# Fitting a nanobody to the helical surface of Doc toxin

An aspartate lying among leucine, isoleucine and alanine side chains marked the helical site addressed here on Doc (death on curing), a bacterial toxin. The binder was a nanobody. All structures and binding effects below were predicted by computation, and none is an experimental finding.

Target sequence: MILVWLPSADVTRYLQLDYIANDNPLAAIEQDIEIENQVDLLLEQPNMGRPGRVVTTRELVIGRTSFIVAYRIKNQRIEILRVLHGSQQWPKNMKAMLEVPKIDLQ

Starting nanobody: QVQLVETGGGLVQPGGSLRLSCTASGFTKKPYLMNWVRQAPGKGLEWLSSIYDRLNIKTYADSVKGRFTISRDNAKNTLYLQMNSLQPDDTAVYFCARAGVSRNIEDFEYWGQGTQVTVSS

Backbone model:
């Protein structure tokens, strides 16, 4: 079983943490480390997340944060689909889940 | 084998400047925090600054904010600490250290040997 961060997850993870970092850099660091460490646990326990709101997905609640990580298990891969804040509007389907937000690198 | 090696310490007059370097080898690609820590004579460890590579976030202890600048050259695997406006109470052994999961000094996984900085007339 291998764990893969899809572009939609990498970008949403960055955007969520960059938003926090504008006001609280230490909190951004701590929460990004929580995401990394807790998502890595899926390698040992792929089903530890709950069944997701989007069919075929699972949701891992990231302790000590307000983040939820959407993922799926496909062809011996754990695919990390998106990093979501618990209060945000949820993607309605897999297409929305995999959508990659644009990053302004200015 | 992970190794951290500090260089650039020495004797400097009050008000002076010094740049420390920390060369790293053997690291993995996981996200990590790189830190500068010092230990003054007869005192405990004092965290000074961190850089979080994944987000390029830099943080500083209040005691050094505005005087010290952390930076990194990823091509050379080298961490820097630029120290300006040095005063006698900045005299210490300066360490670079890596944390994998925590900002607590007790949880830092890899340490360099330290480099001595002495600020004296």
């Amino acid at each position: 079983m291998i764990l893969v961060w899809l572009p939609s997850a990498d970008v949403t993870r960055y955007l969520q943490l960059d938003y926090i970092a504008n006001d609280n850099p230490l909190a951004a660091i701590e929460q990004d480390i929580e995401i990394e460490n807790q998502v890595d646990l899926l390698l040992e326990q792929p089903n530890m997340g709950r069944p997701g709101r989007v069919v075929t997905t699972r949701e891992l609640v990231i302790g000590r944060t307000s983040f939820i990580v959407a993922y799926r298990i496909k062809n011996q891969r754990i695919e990390i689909l998106r990093v979501l804040h618990g209060s945000q509007q949820w993607p309605k389907n897999m297409k929305a889940m995999l959508e990659v937000p644009k990053i302004d690198l200015q | 084998q992970v190794q951290l090696v500090e260089t650039g310490g020495g004797l400097v007059q009050p008000g002076g400047s010094l740049r420390l370097s920390c060369t790293a080898s053997g690291f993995t690609k996981k996200p990590y925090l790189m830190n500068w820590v010092r230990q003054a004579p007869g005192k405990g460890l004092e965290w000074l600054s961190s850089i979080y590579d994944r987000l390029n976030i830099k943080t500083y202890a209040d005691s050094v904010k505005g005087r010290f600048t952390i930076s990194r050259d990823n091509a050379k695997n080298t961490l820097y600490l630029q120290m300006n406006s040095l005063q006698p109470d900045d005299t210490a052994v300066y360490f670079c250290a890596r944390a994998g999961v925590s900002r607590n000094i007790e949880d830092f996984e890899y340490w360099g040997q330290g480099t001595q900085v002495t600020v004296s007339s």

Numbering is sequential along each chain and follows no antibody scheme. At the start, the nanobody's CDR2 loop met that aspartate, target D32, and its neighbours, with further contacts from CDR1 and CDR3. Each round made one or more mutations in the best nanobody so far, called the reference.

1. V101A shortened a CDR3 valine that rested against target I33. The variant looked like a better binder than the reference in the prediction, and it was carried forward. The alanine only grazed target I33 and N37, so the contacts did not explain the gain.

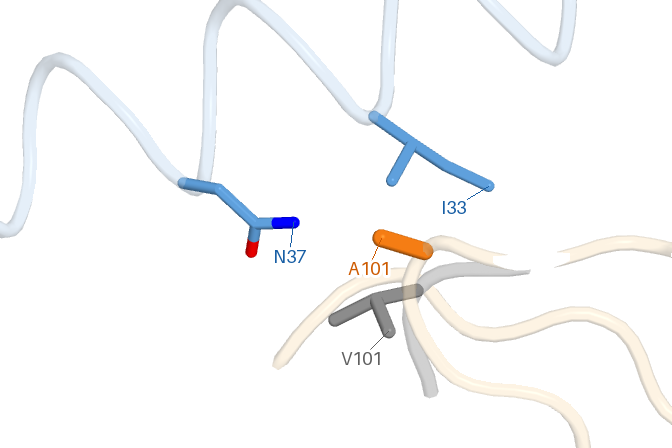
V101A beside target I33 and N37, with the old side chain gray, the new one orange and target residues blue. The close-ups each come from a single predicted structure, whose polar contacts are dashed; the text counts only contacts that most of the models share.

2. K30N+L33I changed a CDR1 lysine that formed a salt bridge with target D40 and a leucine that touched target I29. The predicted effect was weaker binding, and the pair was dropped. The isoleucine still met target I29, but the asparagine only brushed target E36 and D40. Binder R54 gained a salt bridge to target E36, while binder R103 lost its hold on target E30. The lost charge pairs may have been responsible, but neither mutation was tested alone.

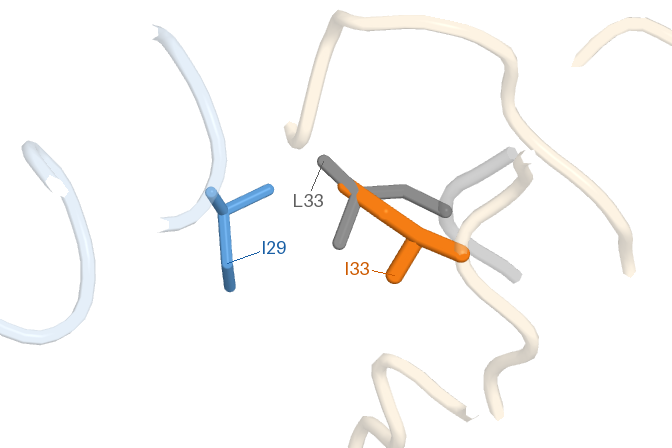
L33I beside target I29.

3. Y52N replaced a CDR2 tyrosine that lay against target I29, D32 and I33 and hydrogen-bonded to the aspartate. It yielded a nanobody expected to grip the target far less firmly than the reference. No bound arrangement could be assigned with confidence. Asparagine can form hydrogen bonds, but it probably lacked the reach and broad surface of the tyrosine.

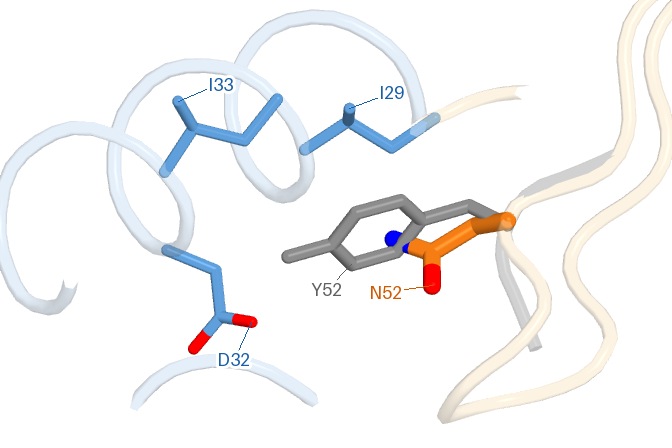
Y52N, laid onto the earlier design's pose, with target I29, D32 and I33.

4. G100V+R103P altered a CDR3 glycine that skimmed target I33 and an arginine that touched target L26 and formed a salt bridge with target E30. The computed affinity improved, and this variant became the reference. The backbone of binder V100 hydrogen-bonded to target N37, and the proline sat against target E30. Both new residues restrict backbone motion, so a better organized loop may have outweighed the lost salt bridge.

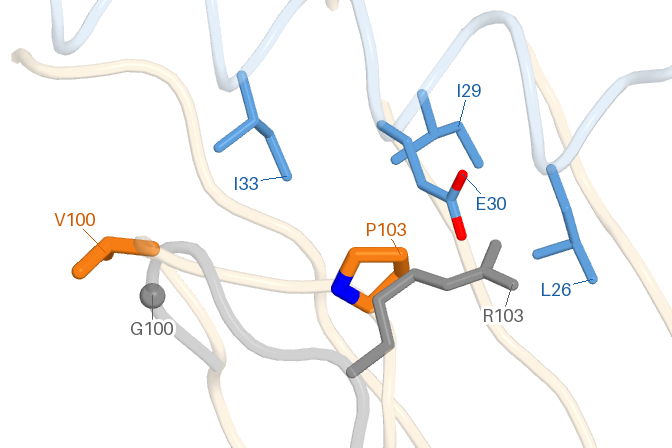
G100V+R103P with target L26, I29, E30 and I33.

5. I57T put a smaller, polar residue in place of a CDR2 isoleucine that covered target A21, P25 and I29. It was predicted to weaken binding greatly. Threonine still reached target P25 and I29 but not A21, and binder L55 lost contact with target D32. This nonpolar patch probably offered little to repay burying a hydroxyl group.

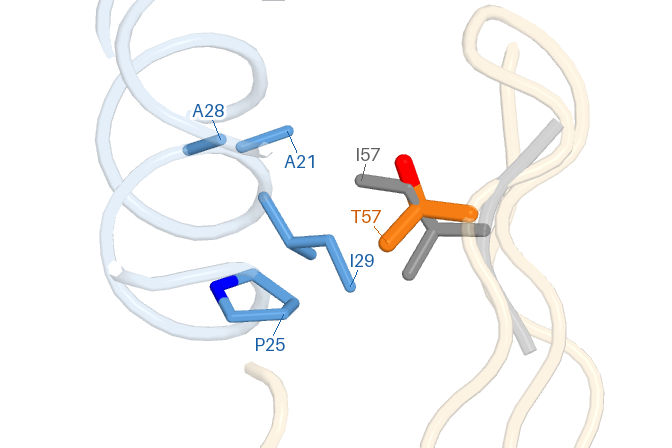
I57T with target A21, P25, A28 and I29.

6. I57S placed serine at the same position, where isoleucine met target A21, P25 and I29. In the model, the variant looked like a far worse binder than the reference. Its placement on the target was uncertain. Together with the threonine result, this suggested that the patch needed a substantial hydrophobic side chain.

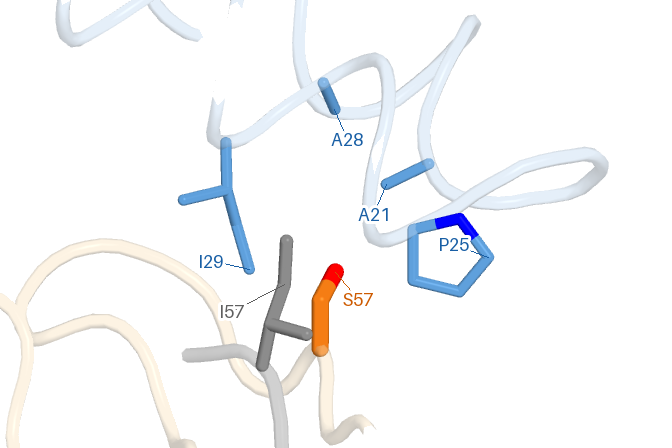
I57S with target A21, P25, A28 and I29.

7. P103G removed the proline ring that leaned on target E30. The expected effect was that binding became weaker. Glycine made only glancing contact with that glutamate. It probably gave up useful packing surface, and it may also have loosened the loop.

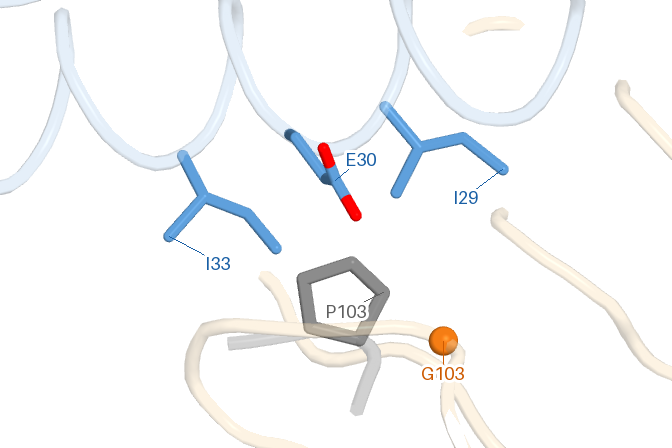
P103G with target I29, E30 and I33.

8. S102M lengthened a CDR3 serine that scarcely reached target I33. The resulting nanobody was predicted to hold the target less firmly than the reference. Methionine settled against target E30, while binder P103 lost its contact there. The larger side chain seemed to displace its neighbour rather than enlarge the interface.

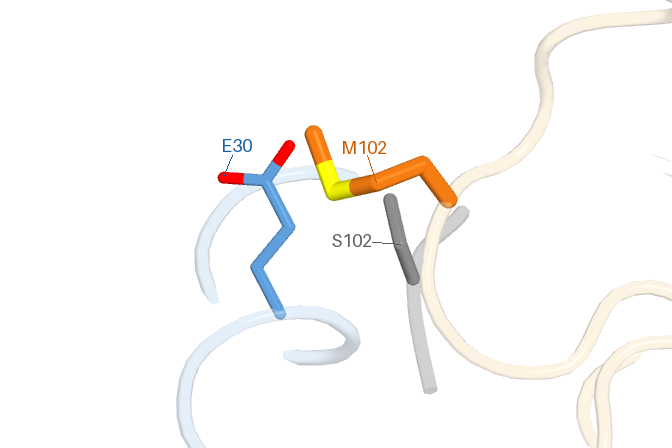
S102M beside target E30.

9. Y52V substituted a short, branched side chain for the tyrosine spanning target I29, D32 and I33. The modelled affinity declined sharply, and no reliable complex emerged. Hydrophobic character alone was apparently insufficient, since valine supplied neither the ring nor a hydrogen-bond donor for target D32.

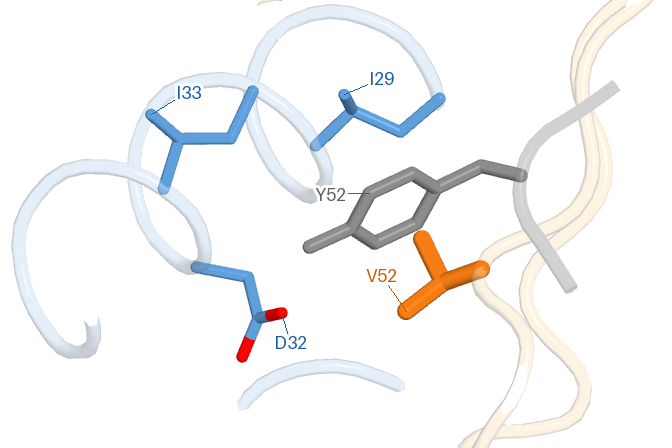
Y52V with target I29, D32 and I33.

10. R54E reversed the charge of a CDR2 arginine that formed a salt bridge with target D32 but also lay against the positively charged target R13. The mutation was predicted to weaken binding greatly. Glutamate only brushed target Y14 and D32. Any relief from repulsion by target R13 was probably outweighed by losing the salt bridge and bringing an acid near target D10 and D32.

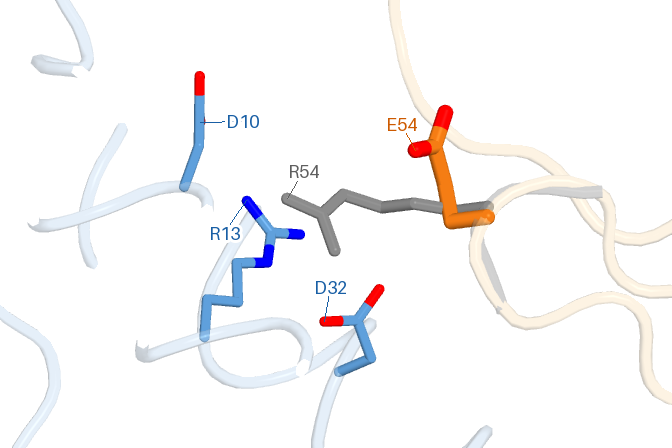
R54E with target D10, R13 and D32.

11. Y52W enlarged the aromatic side chain that covered target I29 and I33 and hydrogen-bonded to target D32. By prediction, the variant looked like a much poorer binder than the reference. It could not be placed on the target with confidence. Tryptophan is bulkier and presents its donor at a different angle, so the site probably depended on tyrosine's particular shape.

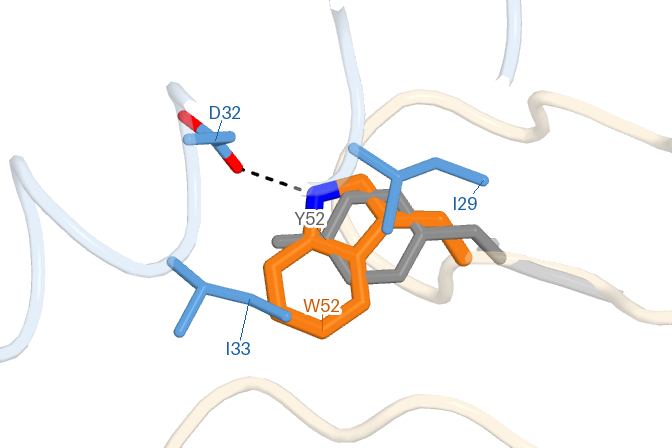
Y52W with target I29, D32 and I33.

12. R54D introduced a short acid in place of the arginine that touched target R13 and paired with target D32. The computed effect was much weaker binding, and the bound geometry was left unresolved. As with glutamate, the likely cause was that attraction to the target's aspartate had turned into repulsion.

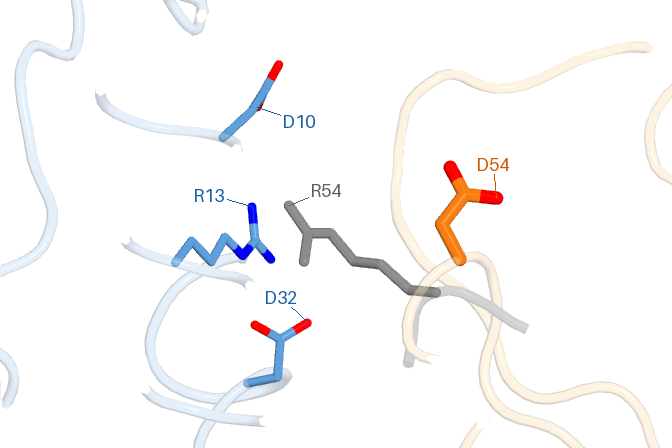
R54D with target D10, R13 and D32.

13. P103R restored the original arginine where proline rested on target E30. It gave a nanobody modelled as gripping less firmly than the reference. Arginine merely grazed target L26 without recovering its salt bridge, and binder L55 drew away from target D32. This supported a contribution from proline in round 4 and suggested that the earlier salt bridge depended on the surrounding loop.

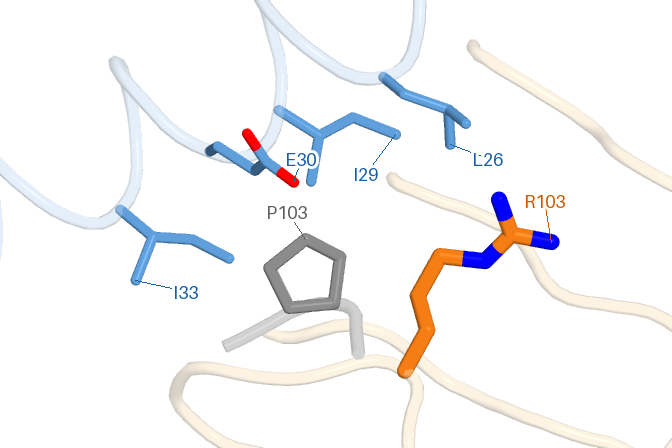
P103R with target L26, I29, E30 and I33.

14. R54N exchanged the arginine beside target R13 and D32 for a neutral amide. The predicted affinity declined, though less than with either acid. Asparagine made a hydrogen bond to target D32 in place of the salt bridge. The series implied that a positive charge suited this position best, a neutral donor less well and a negative charge least.

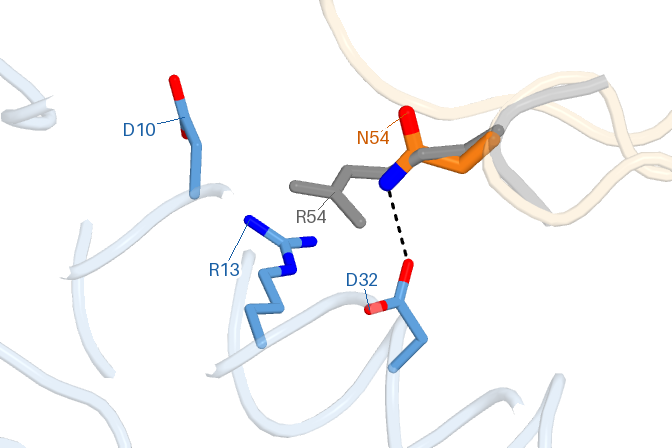
R54N with target D10, R13 and D32.

15. Y52F+P103G removed both the hydroxyl that bonded to target D32 and the proline that touched target E30. The pair was predicted to weaken binding greatly. Phenylalanine still covered target I29, D32 and I33 but made no hydrogen bond, glycine found no lasting contact, and binder L55 parted from target D32. Because P103G alone had cost less in round 7, the missing hydroxyl probably accounted for the additional loss.

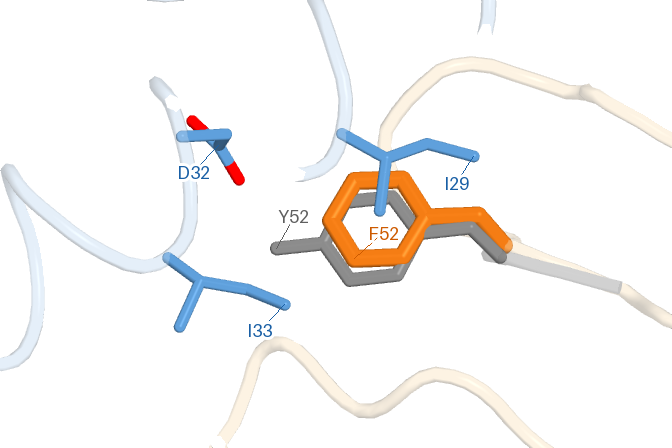
Y52F with target I29, D32 and I33.

16. P103I replaced the proline against target E30 with a larger, branched side chain. The variant looked like a better binder in the model and became the reference. Isoleucine reached both target I29 and E30. Elsewhere, binder K30 gained a hydrogen bond to target N37, while binder I57 lost contact with target A21. Since isoleucine surpassed proline, which had surpassed glycine and arginine, nonpolar packing probably mattered more here than proline's rigidity.

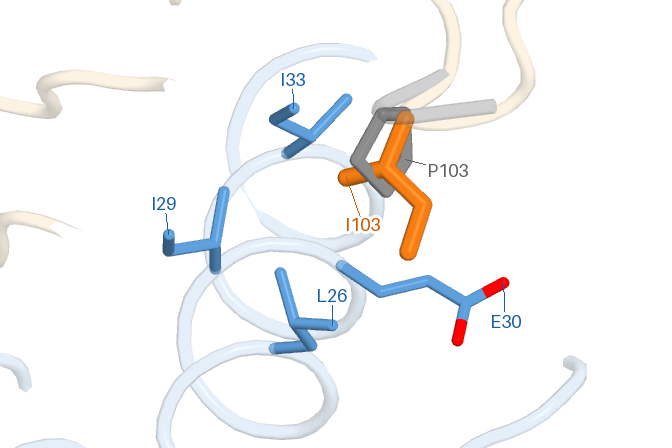
P103I with target L26, I29, E30 and I33.

17. L55I moved the branch point of a CDR2 leucine nestled among target Y14, L17, A28 and D32. The predicted effect was far weaker binding, so the reference stood. Isoleucine kept the other partners but lost target D32. Binder I57 regained target A21, but binder K30 lost its bonds to target N37 and D40, and binder V100 lost its backbone bond to target N37. Branching nearer the backbone may have shifted the whole nanobody enough to break these distant contacts.

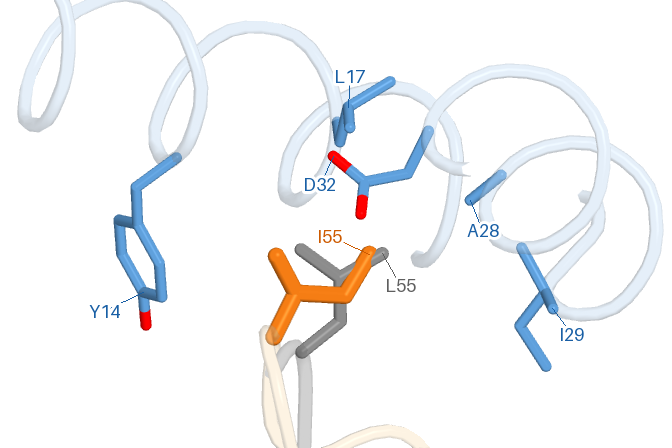
L55I with target Y14, L17, A28, I29 and D32.

The best design was the reference from round 16, carrying G100V+V101A+R103I relative to the start. It was predicted to bind far better than the starting nanobody, although its modelled interface was only moderately certain.

Final nanobody: QVQLVETGGGLVQPGGSLRLSCTASGFTKKPYLMNWVRQAPGKGLEWLSSIYDRLNIKTYADSVKGRFTISRDNAKNTLYLQMNSLQPDDTAVYFCARAVASINIEDFEYWGQGTQVTVSS

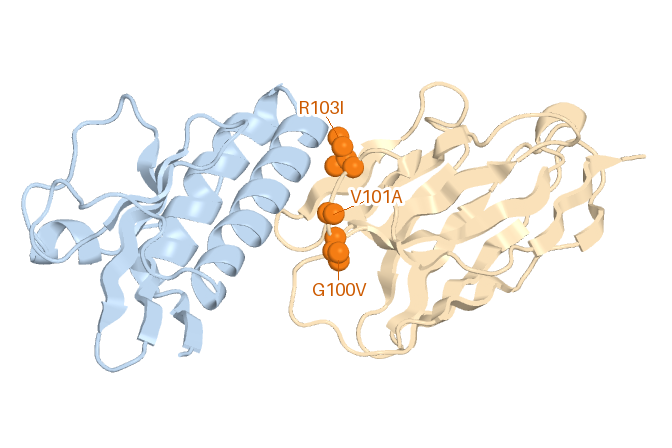
The final complex, with the target pale blue, the nanobody pale orange and side chains that differ from the start as orange spheres.

The predictions favored a binder anchored by CDR2 around target I29 and D32. Binder position 52 called for tyrosine, apparently for both its ring and its hydroxyl. Position 54 did best with arginine, which paired with target D10 and D32 in the final model despite the nearby target R13. Leucine at binder position 55 and isoleucine at 57 suited the adjoining nonpolar surface.

In CDR3, the predictions favored a small alanine at 101 and a hydrophobic isoleucine at 103, alongside valine at 100, whose separate effect was not established. The backbone of that valine bonded to target N37, and binder K30 in CDR1 reached target N37 and D40. The binder changes to avoid, by these predictions, were any of the tested substitutes for Y52, acids and to a lesser degree asparagine at 54, isoleucine at 55, small polar residues at 57, methionine at 102, and glycine or arginine at 103.